Student: What surface does this 65-residue minibinder cover on its target, the 17.2 kDa protein 1 in the RecA 5' region from Betaproteobacteria?

The target sequence is: MLQNISKKFIDQNFLLGVAESCTGGLLAKKITDESGSSSWFDCGFVTYSNESKIRMLGVNIESIEEFGAVSREVAQEMAIGVQKNSRAIFSISITGIAGPNGGSLEKPVGTVHVCFAFKENVLKDYKLELSGERSSIREQTVSFIIEELDKLTFSDQI

The starting binder is: EIVEATLKKEDEDGYKFFKAIYKGDEYSVVLFPDGKTFIVLEPSNEFEDIVLVKKDGKYYLVFLN

Computed backbone of the complex, before any changes:
């Protein structure tokens, strides 16, 4: 699955960077499971606390205060922050509620926001509503991202 | 099926960023500075291929089954 997209990144000299919260580094681990990942993967930030999102990625404190750390807006800022603080030109961010605690009526356990960004522009926002135990929610999140990453199409035009 | 892809931004390096909406789904497209290479991030759907086409100064996504 990753073999196809890694070749595309290498051919374009793109580097991928990620920012994780609830997944705790699981996405970065999945990406680096294959040897040679250093040719297309630059770095991963595990910004588990709100303070680390602000300090490491430049997430706006007002965005956390207004929308919460688990939000489209914070996911977007995290993804942009990866690119501003690394060599990555393509970035993926994750912020969500893996449980068993931390959910609310508006944002139940299993709520996960994901953002894909390129050249500091948001390409796609995702809001996932996942079920299961904490570890399953984290794994489903990573599996979803890998599947979405595989959908990137590089093509020529006439 | 063909829909217009609307240019939203061109950066200083010559990358062009487009959006298109087809059947309620939003598609993001990035055209590279070479004017030929592009990236499409497609929703999970059943099209065989999605192609970016330039015609008369406008851009279109063409959906192939």

Tutor: Mainly two stretches of strand, around target Phe118 to Lys124 and Leu152 to Asp156, with neighboring loop and helix residues. All structures and outcomes here come from computation, not from experiment. Each step is compared with the baseline, the best design so far.

Student: Suppose the binder takes the mutation E42L. Is that an upgrade for binding?

Tutor: Yes, a predicted upgrade, and it becomes the baseline. Binder loop residue 42 trades a hydrogen bond to target Thr153 for a backbone-to-backbone bond with Lys151. That may extend the neighboring strand pairing, though it need not depend on a leucine side chain.

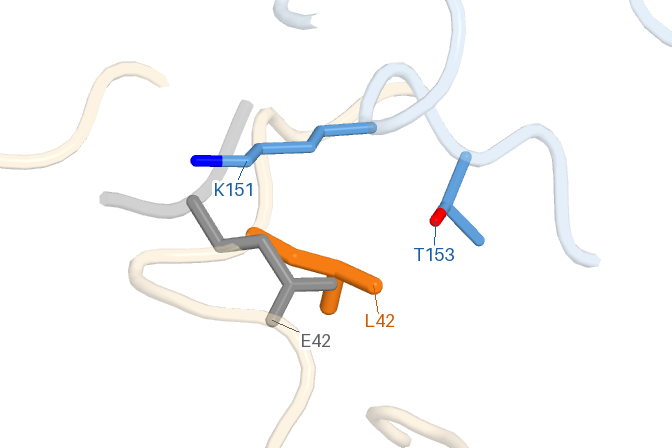
E42L beside target Lys151 and Thr153, with the old side chain gray, the new one orange and target residues blue. In every panel, a dashed line is a polar contact in that particular model; some don't hold up in repeat predictions, and the text doesn't count them.

Student: How would you classify K36E with L41Y: affinity-enhancing, affinity-reducing or neutral?

Tutor: Affinity-reducing, as modelled, so both are dropped. Binder loop residue 36 still touches target Ile158, and strand residue 41 still lies against Lys124, Lys151 and Leu152. These unchanged partners explain little; either the charge reversal or the bulkier ring could be responsible.

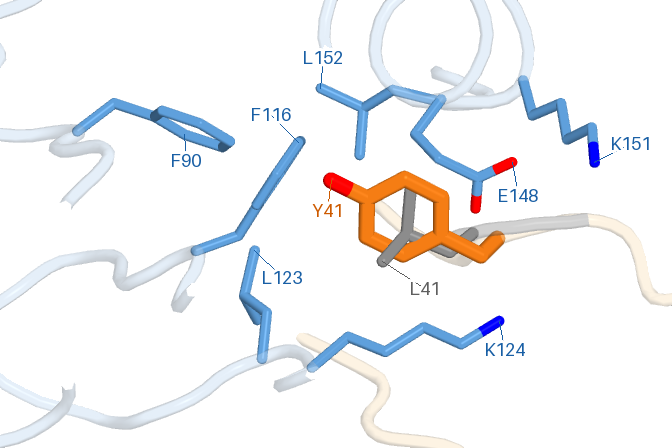
L41Y among target residues including Lys124, Lys151 and Leu152.

Student: Could S28D with L52F give a tighter hold?

Tutor: No, a looser hold is predicted, and the baseline stays. Binder strand residue 28 loses its hydrogen bond to the backbone of target Leu123, leaving a charge against a greasy side chain. Binder Phe52 only grazes Gln157 and Ile158, whereas leucine rested against Ile158. Either change could hurt.

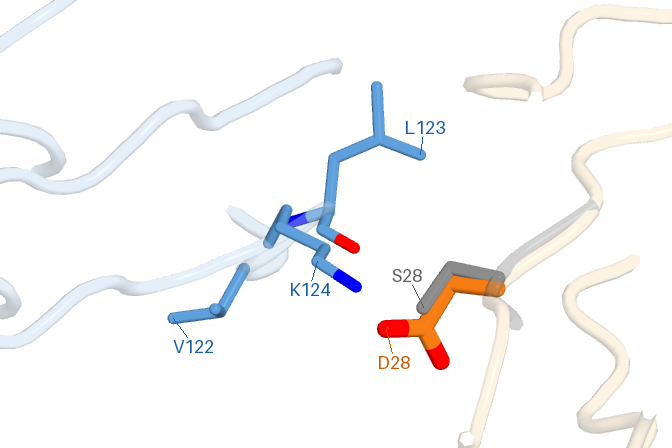
S28D near target Val122, Leu123 and Lys124.

Student: Does I39M reduce the binder's hold?

Tutor: No, the computed hold becomes firmer, and we keep it. Both side chains at this strand position meet target Phe118, Leu152 and Phe154, but flexible, unbranched methionine probably fits that hydrophobic patch better. Elsewhere, binder Lys9, Phe17 and Lys19 gain contacts.

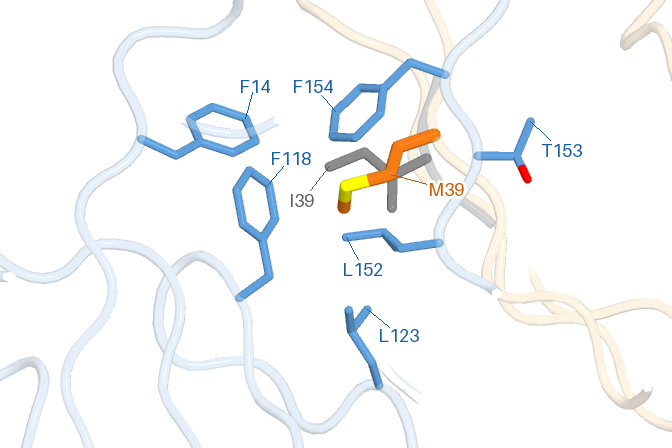
I39M among target residues including Phe118, Leu152 and Phe154.

Student: Evaluate F17Y: better binder, worse or equivalent?

Tutor: Equivalent in the predictions, so it is not adopted. This binder strand residue gains a hydrogen bond to target Asn121 and keeps touching Phe118, but leaves Lys119. The gain and loss may cancel.

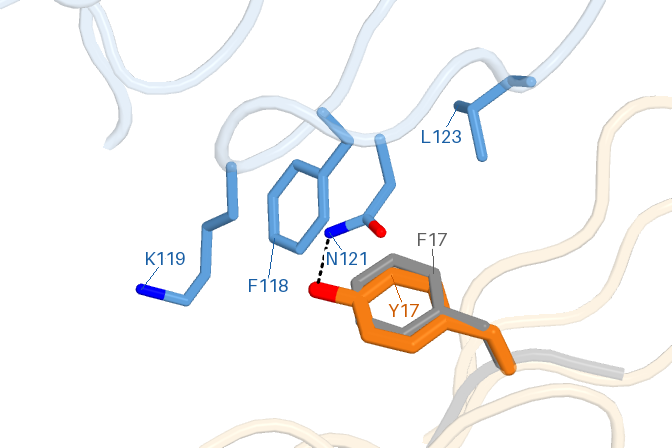
F17Y beside target Phe118, Lys119 and Asn121.

Student: Would N45V count as affinity-maturing?

Tutor: No, predicted affinity stays flat, and Asn45 remains. That binder loop residue only brushes target Lys151, and valine makes no lasting contact, so little seems to be at stake.

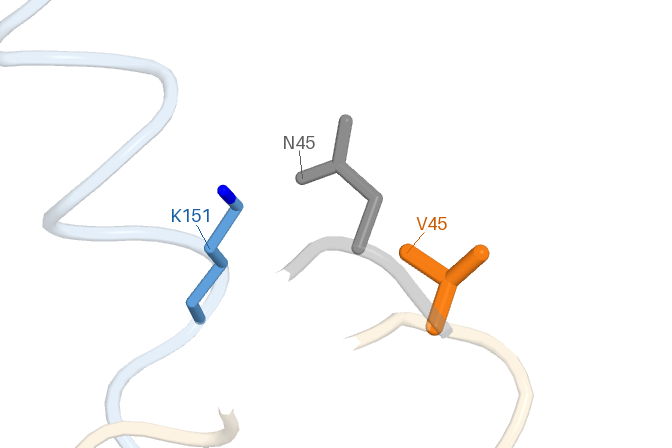
N45V near target Lys151.

Student: Suppose we swap in L42Q. Is that an upgrade?

Tutor: No, more of a wash in the model, so leucine stays. Glutamine loses the backbone bond and packing with target Lys151, but the backbone of binder Pro43 picks up a bond to that lysine, perhaps compensating.

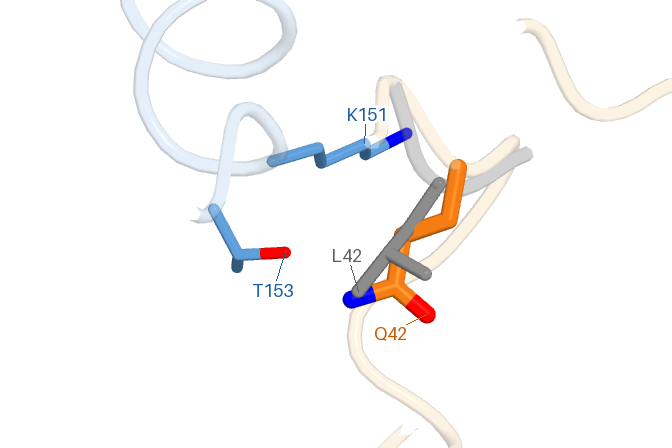
L42Q beside target Lys151 and Thr153.

Student: Is F32L with I50E affinity-enhancing, affinity-reducing or neutral?

Tutor: Neutral, by prediction, and neither is kept. Binder loop residue 32 stays on target Phe14 but exchanges Phe154 for Gln12. Binder strand residue 50, previously just skimming Ser155, now hydrogen-bonds to Thr153. The new polar bond might offset the lost aromatic packing.

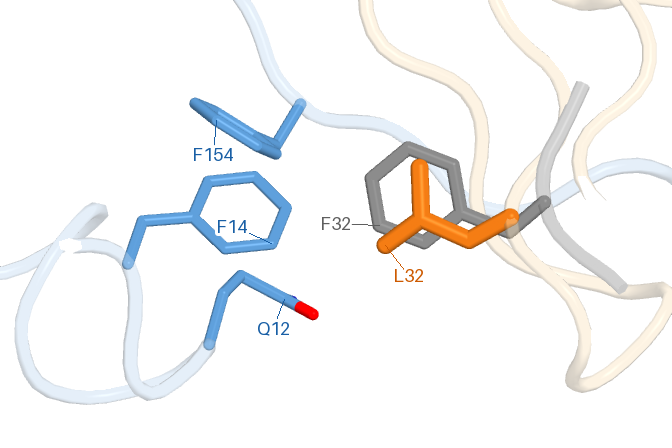
F32L near target Gln12, Phe14 and Phe154.

Student: Could K36Q with F38L tighten the hold?

Tutor: Yes, a tighter hold is expected, and both enter the baseline. Binder residues 36 and 38 keep their backbone bonds to target Gln157 and Ser155, respectively. The smaller Leu38 stops packing on Ser155 but still meets Gln157. Meanwhile binder Asp49 bonds to Ser155 and Met39 reaches Phe14 and Phe90, though a few other contacts fade. The strand may settle better, but neither mutation can take the credit alone.

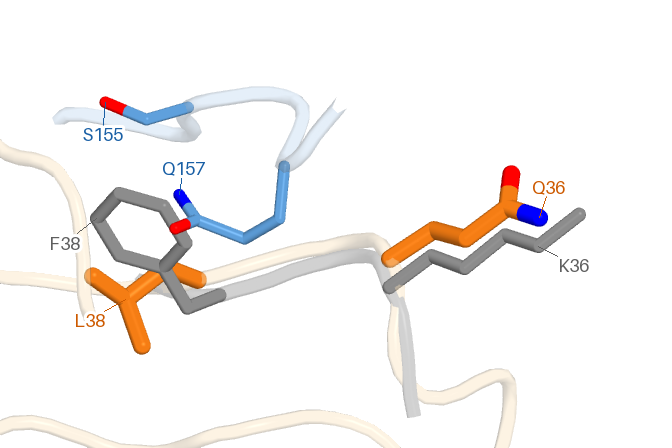
F38L and K36Q beside target Ser155 and Gln157.

Student: Does going back with L42E weaken the hold?

Tutor: No, the modelled hold is about the same, and we retain Leu42. Glutamate now keeps the backbone bond with target Lys151 while hydrogen-bonding to Thr153, which leucine packs against. That suggests the backbone arrangement matters more than the side chain.

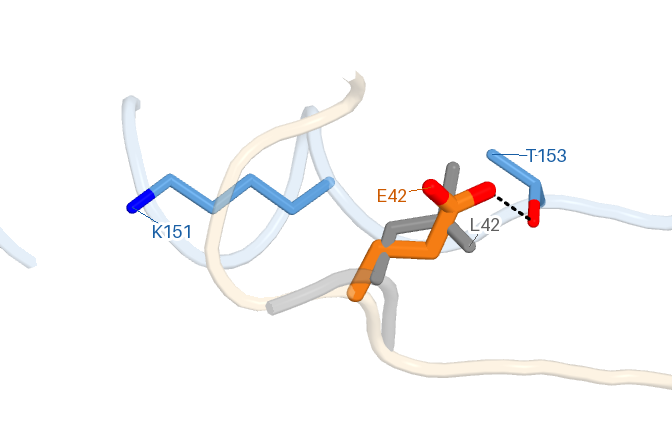
L42E beside target Lys151 and Thr153.

Student: Is the L52M binder better, worse or equivalent?

Tutor: Equivalent, as computed, so the baseline stands. Binder strand residue 52 bonds to target Gln157 through its backbone, which methionine does equally well.

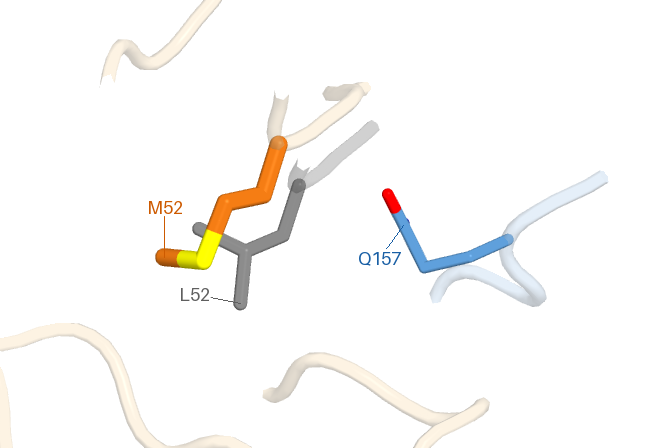
L52M next to target Gln157.

Student: Would F17M with L52Y mature affinity?

Tutor: No, the pair erodes predicted affinity and is discarded. Binder Met17 keeps target Phe118 and Asn121 and adds Lys119, while Tyr52 keeps its backbone bond and adds packing on Gln157. These gains don't explain the decline. Both variants with a ring at 52 fare worse, but each carries a second mutation.

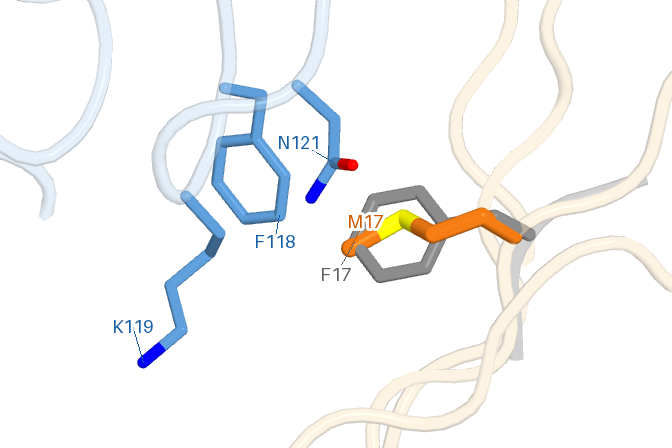
F17M beside target Phe118, Lys119 and Asn121.

Student: Suppose we try Q36N with L38S. Is that an upgrade?

Tutor: No, a predicted downgrade, so both are left behind. The backbone pairing survives, binder Asn36 adds hydrogen bonds to target Asp156 and Gln157, and Ser38 adds one to Ser155. However, leucine's packing on Gln157 disappears. Exposed hydrogen bonds compete with water and may not repay that loss.

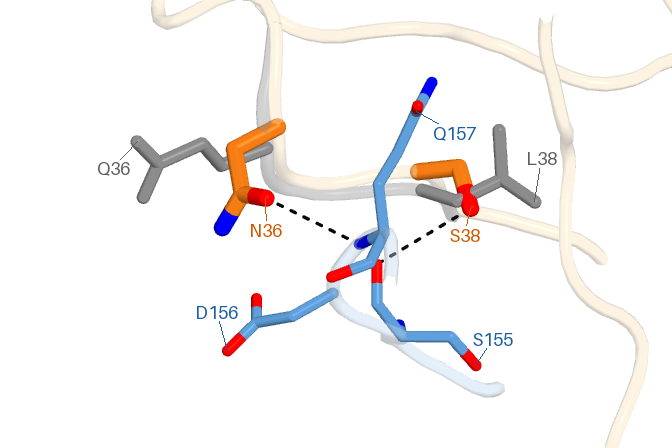
Q36N and L38S along target Ser155, Asp156 and Gln157.

Student: How does D11L with F17Y classify for affinity?

Tutor: Affinity-enhancing in the model, and both are carried forward. Binder strand residue 11 gives up a salt bridge with target Lys119 and packs against it instead, plausibly along lysine's hydrocarbon stem. Residue 17 trades packing on Phe118 for a hydrogen bond to its backbone, and stays on Asn121. F17Y alone was neutral on an earlier baseline, which hints at Leu11 or the combination, but D11L is never tried alone.

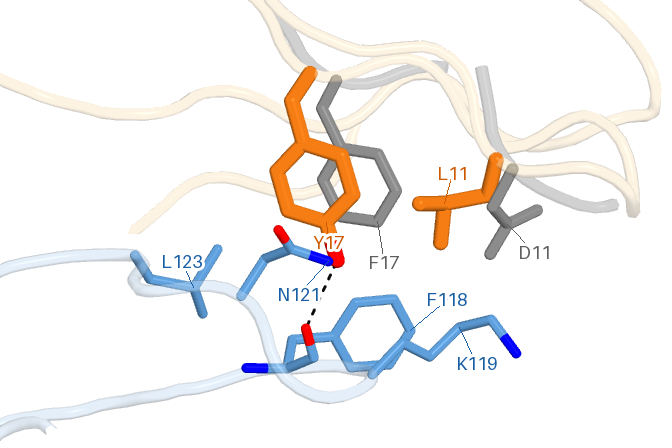
F17Y and D11L near target Phe118, Lys119 and Asn121.

Student: Could Y27D give a tighter hold?

Tutor: No, the predicted hold is looser, so Tyr27 stays. This binder strand residue goes from slight contact with target Lys124 to a salt bridge, yet binder Leu42 loses its backbone bond with Lys151. Tyrosine may support the binder's sheet, where aspartate is generally a poor fit.

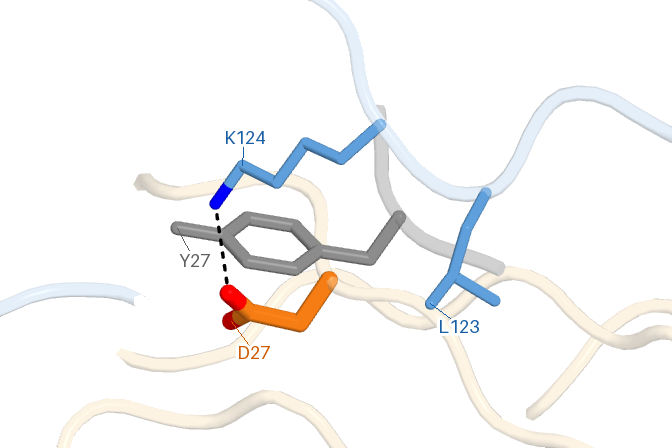
Y27D beside target Leu123 and Lys124.

Student: On this baseline, does L42E reduce the hold?

Tutor: No, the computed hold is essentially unaffected, and leucine remains. Glutamate preserves the backbone bond with target Lys151 and the packing on Thr153, and adds a hydrogen bond to Thr153. Again, either side chain seems acceptable.

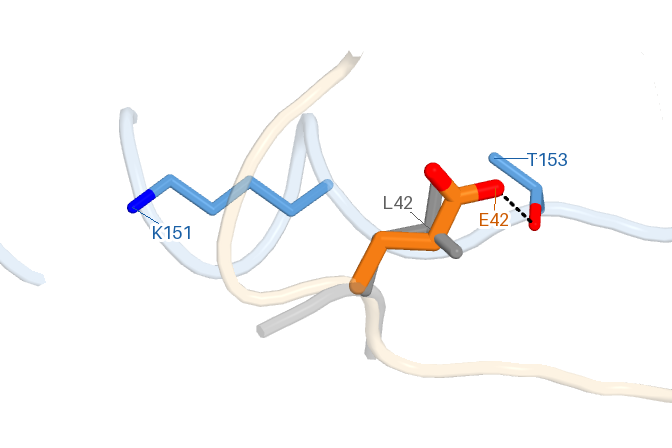
L42E next to target Lys151 and Thr153.

Student: Which design comes out best overall?

Tutor: The one carrying D11L, F17Y, K36Q, F38L, I39M and E42L. It is predicted to bind far better than the start, with a confidently modelled interface.

Its sequence is: EIVEATLKKELEDGYKYFKAIYKGDEYSVVLFPDGQTLMVLLPSNEFEDIVLVKKDGKYYLVFLN

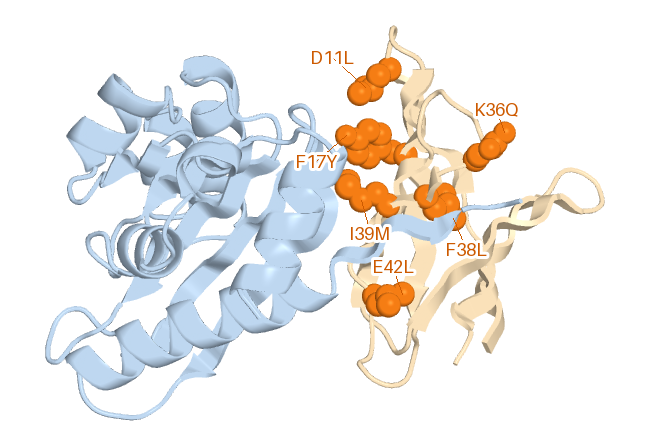
The whole final complex, with the target pale blue, the binder pale orange and side chains that differ from the start as orange spheres.

Student: So what does this target want from a binder?

Tutor: The predictions favor backbone pairing from binder residues 36, 38, 40 and 42 to target Gln157, Ser155, Thr153 and Lys151. Beside it, they favor a flexible hydrophobic methionine at binder 39, nestled among target Phe14, Phe90, Phe118, Leu123, Leu152 and Phe154. Leu38 with Gln36 suits the end of that strand, while 42 accepts leucine, glutamine or glutamate.

Around target Phe118 to Asn121, they favor binder Leu11 with Tyr17, and the best design retains Asp13's salt bridge to Lys119 and Ser28's bond to the Leu123 backbone.

They disfavor aspartate at binder 27. Less certainly, since these come in pairs, they disfavor aspartate at 28, rings at 41 or 52, methionine at 17, glutamate or asparagine at 36 and serine at 38. An extra salt bridge or hydrogen bond is not enough by itself to improve predicted binding.